Mutating a nanobody against TrbM

The target is the conjugal transfer protein TrbM from Enterobacterales: MKKTAIAAALLCLTATTMPAMADDNVDSGDPCTVFLCMAGKVMGESPSECNGAVKKFFSINAFKKKHRFNPGKTFDMRQEFLGQCASADPATVSKILSKFGKIRG

The starting nanobody, numbered sequentially along its chain: EVQLVESGGGLVQPGRSLTLSCAASGSTYVADKMGWYRQAPGKQRELVAAIQLSSTNYADSVKGRFTISRDNAKNSIYLQMNSLRPEDTALYYCARTKLGGPDFVYWGQGTQVTVSS

The predicted pose of the binder on its target:
């Protein structure tokens, strides 16, 4: 029969599952990883490998009574978290917190 | 993929100065750690200087004589080597980390520095 060529055209290698390149190739909960990813974000670079670490940083939020956002305590908690990274450059930590420390995540 | 190309090596007399350069190309990240290593014949490779963001670090044997610097626009780092001594003779390598790990994973081919007398 004609059209056995149709089967050859279905050598379509579509649906190749992309390797499961999870955003978690880095340790997104590690304070030093969060520091490096937030440092790059300050400088305008946010690679997909940093998505989890950026999310971790912004997951740190404090609230007042009646669930009102507390920007001052949020800043302090984010500062304390980044401070767990002994190698974090203090000037860069200050830039991160100046830009992102009080923003509700 | 990152490629590193060193330059600036040569033969110099003791007491003189030399500047090494390392240009990077490829998928670099602004917060990558970069550094200079050296290896003399029969010795293990040793860290000379490293830079990450605003932070620098030096081996004790070169403090006060060597200075690492970076130029982000040229995607390059430099090593200014002053007051060179015969014991600074080595093959000097540029190295760079990648995001996701603390280890230097990209390396150049090296540039030879020979301080003879």
């Amino acid at each position: 029969m004609k059209k056995t060529a149709i089967a050859a055209a279905l050598l379509c290698l579509t649906a190749t599952t992309m390797p499961a390149m999870a955003d978690d190739n880095v340790d997104s909960g590690d304070p030093c990883t969060v520091f490096l990813c937030m440092a790059g974000k300050v400088m305008g670079e946010s690679p997909s490998e940093c998505n989890g670490a950026v999310k971790k940083f912004f997951s740190i939020n404090a609230f007042k009574k009646k669930h009102r956002f507390n920007p001052g305590k949020t800043f302090d908690m984010r500062q304390e978290f980044l401070g767990q990274c002994a190698s974090a450059d203090p000037a860069t930590v200050s830039k991160i917190l100046s830009k992102f420390g009080k923003i509700r995540g | 993929e990152v490629q590193l190309v060193e330059s600036g090596g040569g033969l110099v007399q003791p007491g003189r100065s030399l500047t090494l350069s390392c240009a990077a190309s490829g998928s670099t990240y602004v917060a990558d750690k970069m550094g200079w290593y050296r290896q003399a014949p029969g010795k293990q490779r040793e860290l000379v200087a490293a830079i990450q963001l605003s932070s620098t670090n030096y081996a004790d044997s070169v403090k006060g004589r060597f200075t690492i610097s970076r130029d982000n626009a040229k995607n390059s780092i430099y090593l200014q080597m002053n007051s060179l001594r015969p014991e600074d003779t080595a093959l000097y390598y540029c190295a760079r980390t990648k995001l996701g790990g603390p280890d230097f994973v990209y390396w150049g081919q090296g540039t030879q520095v020979t301080v003879s007398s």

All structures and binding outcomes here are computed, and none has been measured.

The first candidate changes the binder's serine 54 to glycine. This CDR2 serine only grazes the target's Asp89 and Thr92. Does binding go down?

Prediction: Yes, it goes down, and the starting design remains the incumbent. No reliable pose emerges, and such faint contacts hardly explain the loss, though glycine may loosen the loop.

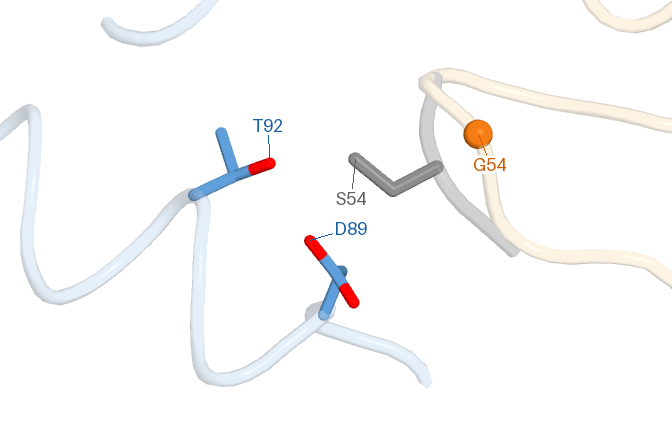
Serine 54 (gray) to glycine (orange), overlaid on the earlier pose, with target Asp89 and Thr92 in blue. Only one of the repeated predictions is pictured each time, with dashes for its possible hydrogen bonds; some don't hold up in repeat predictions, and the text doesn't count them.

Next come serine 54 to asparagine, leucine 99 to phenylalanine and glycine 100 to arginine. In CDR3, Leu99 rests against the target's Pro47, Glu49 and Cys50, while Gly100 just reaches its Val26. Keep or toss?

Prediction: Keep; binding improves, and all three mutations enter the incumbent. Asn54 hydrogen-bonds to target Thr92, Phe99 retains the leucine's partners, and Arg100 meets target Thr33. Any of them could contribute.

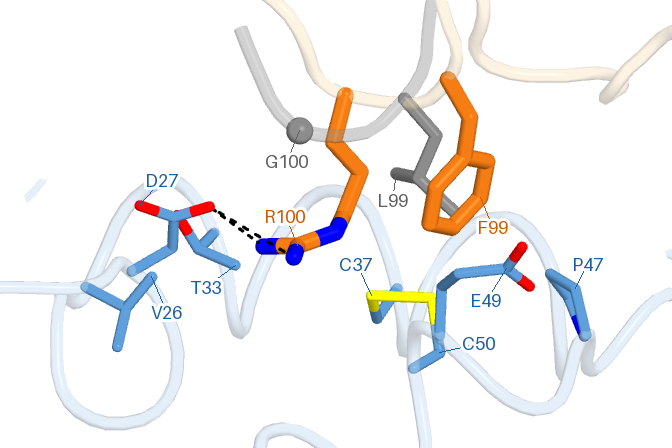
Leucine 99 to phenylalanine and glycine 100 to arginine, with target Val26, Thr33, Pro47, Glu49 and Cys50.

In CDR1, Tyr29 hydrogen-bonds to the target backbone at Leu36 and Cys37 and lies against Gly40, Glu45 and Pro47. Is tyrosine 29 to leucine worth synthesizing for tighter binding?

Prediction: No, it probably binds far worse. Its placement is uncertain, but leucine likely cannot match the ring's reach and flat face.

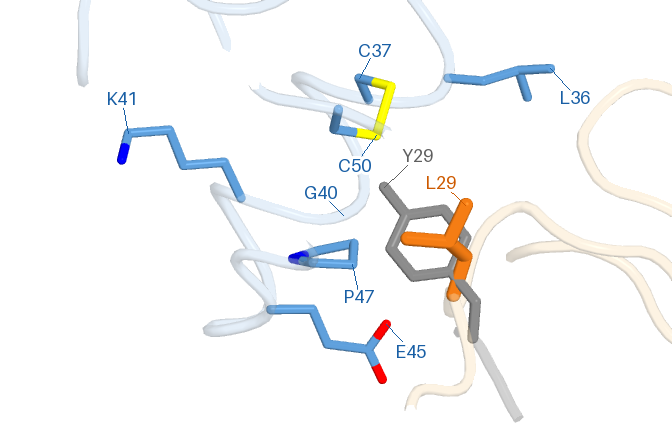
Tyrosine 29 to leucine, with target Leu36, Cys37, Gly40, Glu45 and Pro47.

The binder's neighboring Thr28 only brushes target Glu45. Does binding survive threonine 28 to histidine intact?

Prediction: No, it weakens. There is no dependable pose, and the threonine's slight contact leaves the cause unclear.

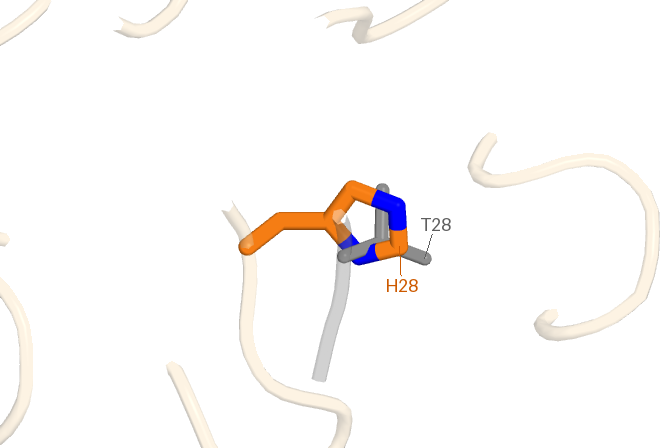
Threonine 28 to histidine, with no target residue close enough to draw.

Another candidate pairs valine 30 to leucine with leucine 53 to arginine. Val30 touches target Met43 and Glu45, with a backbone hydrogen bond to the latter, and Leu53 sits against target Phe35, Ala39 and Met43. Does binding drop?

Prediction: Yes, steeply, and the complex cannot be modelled with confidence. Placing arginine's charge on a greasy patch is a plausible cost, although the mutation at 30 may share the blame.

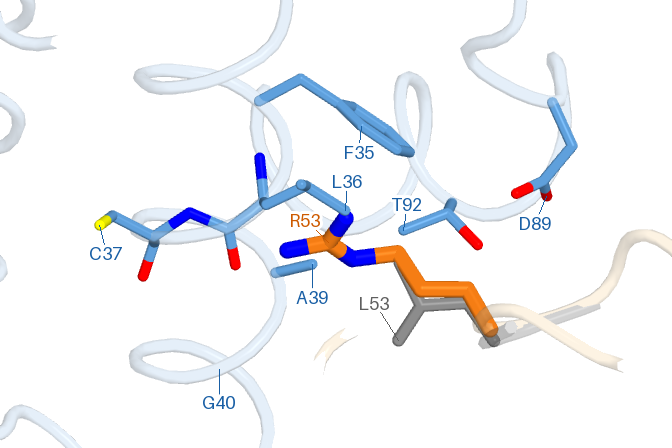
Leucine 53 to arginine, overlaid on the earlier pose near target Phe35, Leu36 and Ala39.

Asparagine 54 to serine and phenylalanine 99 to leucine restore two starting residues. Asn54 currently bonds to target Thr92, and Phe99 covers target Pro47, Glu49 and Cys50. Keep or toss?

Prediction: Toss; binding worsens. The pose is unsettled, but the result suggests that the asparagine's hydrogen bond, the phenylalanine's broader surface, or both add something beyond Arg100 alone.

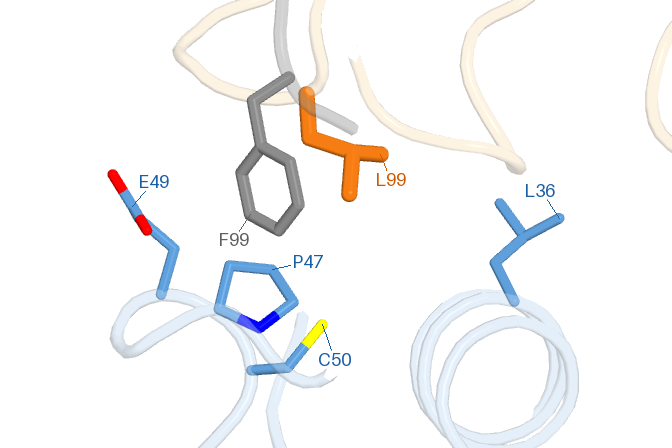
Phenylalanine 99 to leucine, overlaid on the earlier pose near target Pro47, Glu49 and Cys50.

Valine 30 to lysine and asparagine 54 to lysine put positive charges where the binder meets target Met43 and Glu45, and Thr92, respectively. Is this candidate worth making?

Prediction: No, it probably binds worse. Lys30 preserves the valine's contacts. Lys54 loses the Thr92 hydrogen bond and settles against target Asp89, close to the target's own Lys95. The lost bond and like-charge repulsion are reasonable suspects, though neither mutation is tested alone.

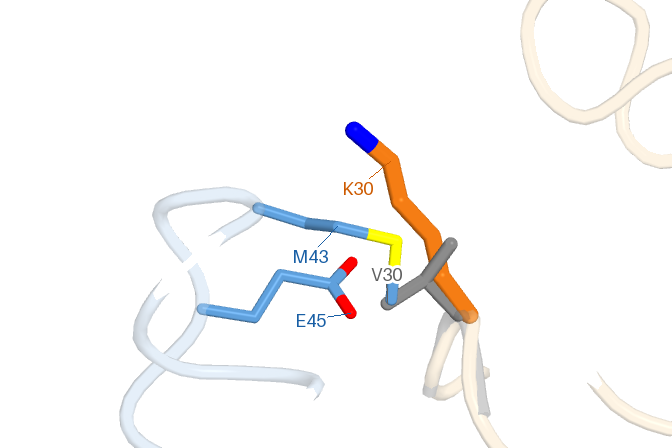
Valine 30 to lysine beside target Met43 and Glu45, with the old binder overlaid on the new pose.

Now take tyrosine 29 to arginine, valine 30 to tryptophan and serine 55 to tyrosine. Tyr29 and Val30 cover the target around Gly40, Met43 and Glu45, while Ser55 skims its Ser87 and Asp89. Does binding come through intact?

Prediction: No, it weakens greatly, leaving no trustworthy pose. Losing the ring at 29 or crowding position 30 could be responsible, but the three effects cannot be separated.

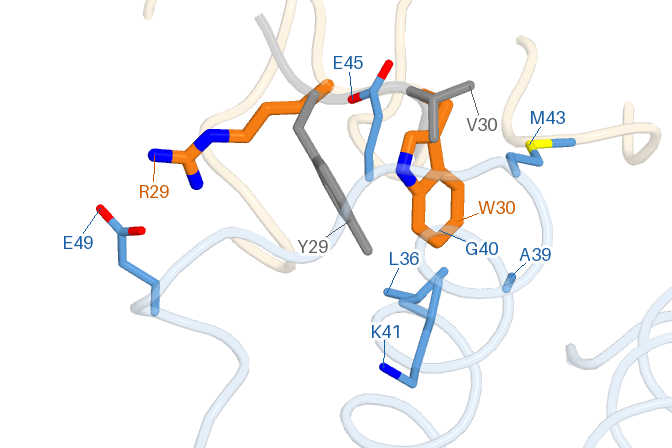
Tyrosine 29 to arginine and valine 30 to tryptophan, overlaid on the earlier pose near target Leu36, Gly40, Met43 and Glu45.

The next candidate combines valine 30 to lysine, leucine 53 to arginine and phenylalanine 99 to methionine. The old side chains lean on target residues including Met43, Phe35 and Pro47, respectively. Does binding fall?

Prediction: Yes, a long way, with no clear binding arrangement. Both candidates carrying Arg53 fare very poorly, hinting that charge is unwelcome there, though both carry other mutations.

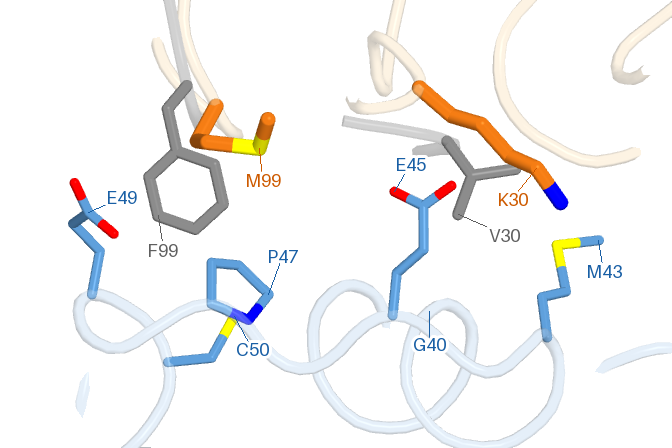
Phenylalanine 99 to methionine and valine 30 to lysine, overlaid on the earlier pose near target Met43, Glu45, Pro47 and Cys50.

Consider serine 55 to threonine with arginine 100 to leucine. Ser55 lightly touches target Ser87 and Asp89, and Arg100 rests on target Thr33. Keep or toss?

Prediction: Keep; binding improves greatly, and both mutations join the incumbent. Leu100 nestles against target Val26, Leu36 and Cys37, Thr55 only grazes Asp89, and the binder's Gln52 eases away from Leu36. A nonpolar side chain finding a nonpolar patch is the likelier explanation, but the threonine may help too.

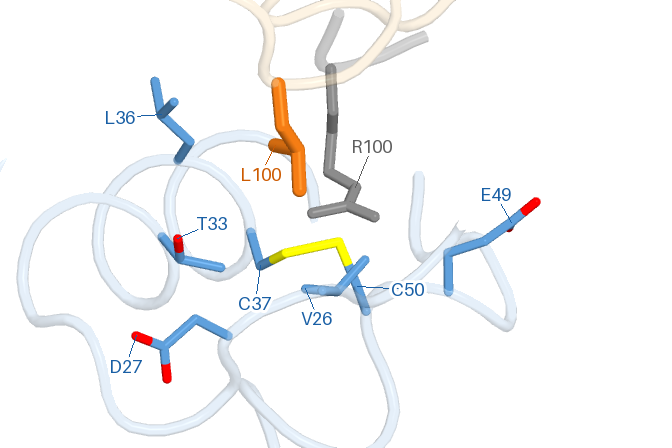
Arginine 100 to leucine, with target Val26, Thr33, Leu36 and Cys37.

Tyrosine 29 to arginine, leucine 53 to tryptophan and leucine 100 to tryptophan come together next. Tyr29 bonds to the target backbone, Leu53 now touches target Phe35 and Ala39, and Leu100 occupies its new patch. Is this one worth synthesizing?

Prediction: No, it probably binds far worse. No convincing pose appears. The tryptophans may be too bulky for sites that suit leucine, and arginine again removes the ring at 29.

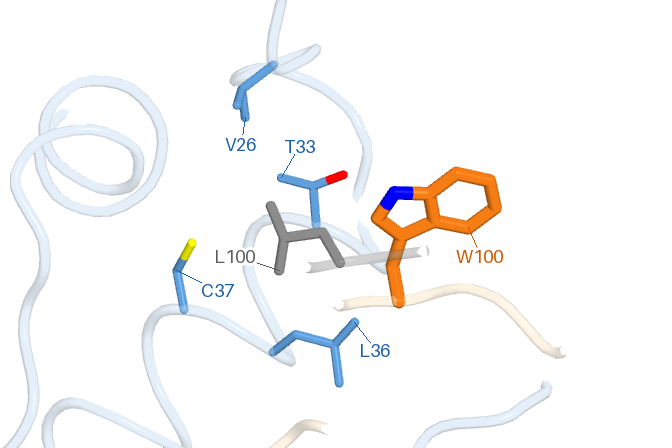
Leucine 100 to tryptophan, overlaid on the earlier pose near target Val26, Thr33, Leu36 and Cys37.

Tyrosine 29 to phenylalanine removes just the hydroxyl, the group that hydrogen-bonds to the backbone of target Leu36 and Cys37. Does binding survive intact?

Prediction: Yes, and it improves, so Phe29 enters the incumbent. The ring still meets target Gly40, Glu45 and Pro47, and now also presses against Leu36 and Cys50. Given leucine's poor showing, the aromatic ring seems to be what matters. A buried hydroxyl must give up its bonds to water, and the replacements may not repay that cost.

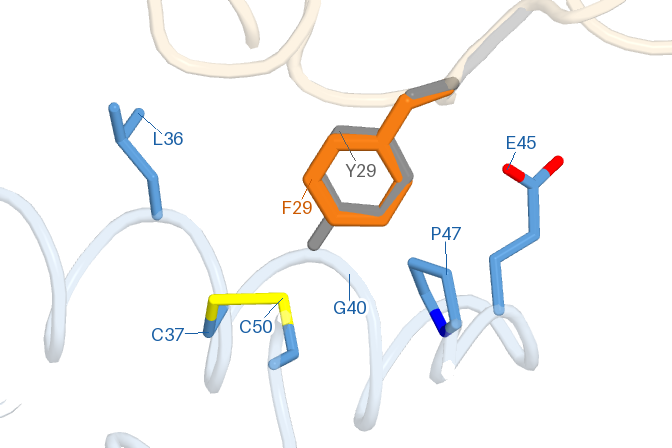
Tyrosine 29 to phenylalanine, with target Leu36, Cys37, Gly40, Glu45, Pro47 and Cys50.

The binder's Thr55 makes only glancing contact with target Asp89. After threonine 55 to isoleucine, does binding go down?

Prediction: Yes, it does. Ile55 sits more closely against Asp89, while in CDR3 Phe99 gains target Val26 and Leu100 loses target Cys37. Covering a charged carboxylate with hydrocarbon may be costly, as may the shift in CDR3.

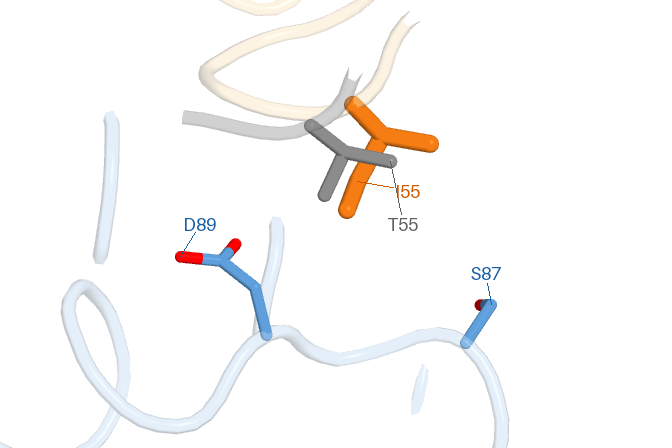
Threonine 55 to isoleucine, with target Ser87 and Asp89.

The binder's Gln52 now scarcely reaches target Leu36. Glutamine 52 to leucine: keep or toss?

Prediction: Either. Binding is about the same, and the incumbent keeps its glutamine. Leu52 does settle against Leu36, but perhaps adds little because the binder's Phe29, Ala31 and Leu100 already touch that residue.

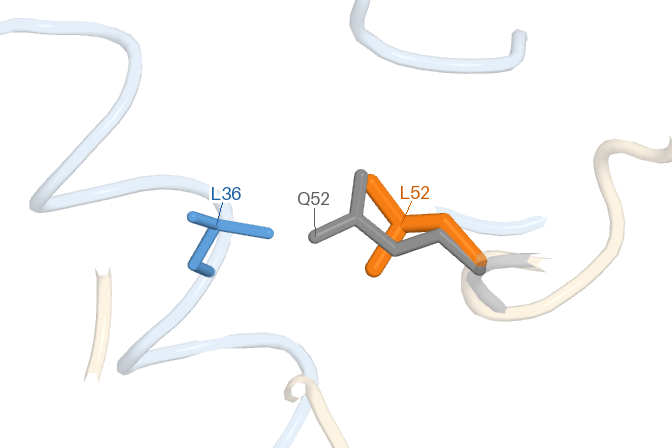
Glutamine 52 to leucine, with target Leu36.

Valine 30 to tyrosine enlarges the binder side chain lying against target Met43 and Glu45. Is it worth making for tighter binding?

Prediction: No, it probably binds far worse. Tyr30 keeps Met43 and the backbone hydrogen bond, but trades its packing against Glu45 for target Ala39, and the binder's Gln52 regains target Leu36. These contacts do not readily explain so large a loss; the ring may strain a close fit.

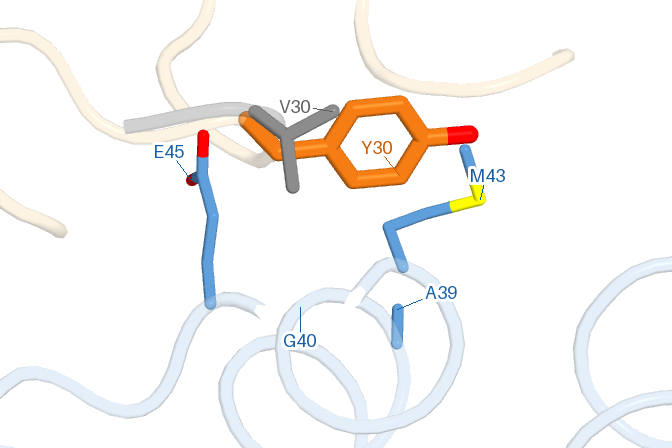
Valine 30 to tyrosine, with target Ala39, Gly40, Met43 and Glu45.

Leucine 53 to phenylalanine and leucine 100 to valine keep both positions nonpolar. Leu53 touches target Phe35 and Ala39, and Leu100 touches target Val26, Leu36 and Cys37. Does binding hold up?

Prediction: No, it weakens sharply, and the pose becomes uncertain. Phenylalanine may be too large, valine too short, or both.

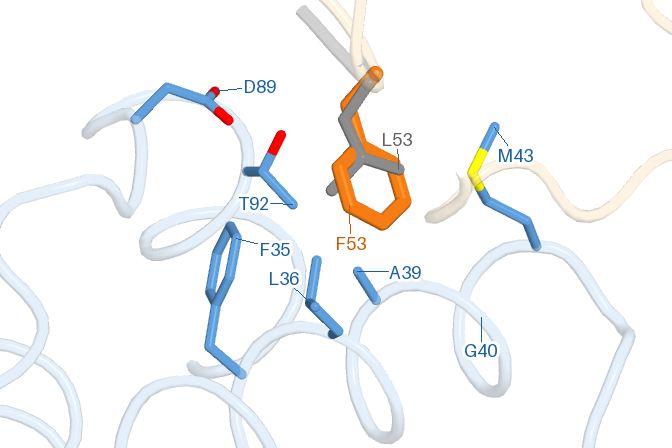
Leucine 53 to phenylalanine, overlaid on the earlier pose near target Phe35, Ala39 and Met43.

The best design is the incumbent carrying Phe29, Asn54, Thr55, Phe99 and Leu100. Its interface is confidently modelled, and it is predicted to bind far better than the start.

Its sequence: EVQLVESGGGLVQPGRSLTLSCAASGSTFVADKMGWYRQAPGKQRELVAAIQLNTTNYADSVKGRFTISRDNAKNSIYLQMNSLRPEDTALYYCARTKFLGPDFVYWGQGTQVTVSS

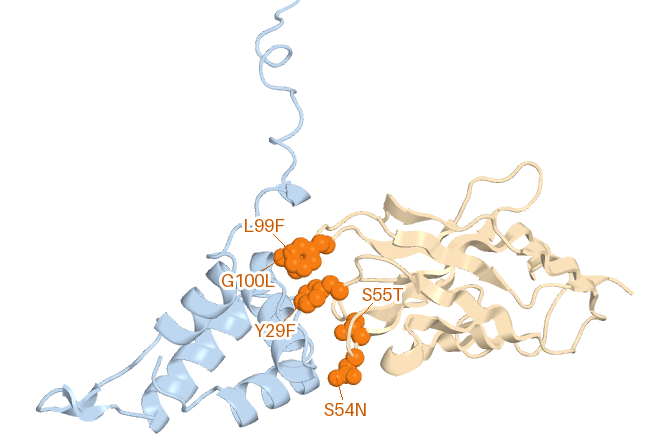
The final complex, with the target pale blue, the binder pale orange and side chains that differ from the start as orange spheres.

Against TrbM, the predictions favor closely fitted nonpolar side chains around the target's helical stretch from Phe35 to Met43 and the nearby Pro47 and Cys50. In the binder's CDR1, that means phenylalanine at 29 and a compact valine at 30, whose backbone bonds to target Glu45; Ala31, never varied, touches target Leu36. They also favor leucines at binder positions 53 and 100, an aromatic ring at 99 and a neutral hydrogen-bonding residue at 54, although that evidence comes mostly from combined mutations. Position 55, beside target Asp89, appears to prefer something small and polar.

The predictions argue against losing the ring at 29, adding bulk at 30, or placing histidine at 28, glycine at 54 or isoleucine at 55. More tentatively, they discourage positive charge at 53 or 54 and resizing either leucine.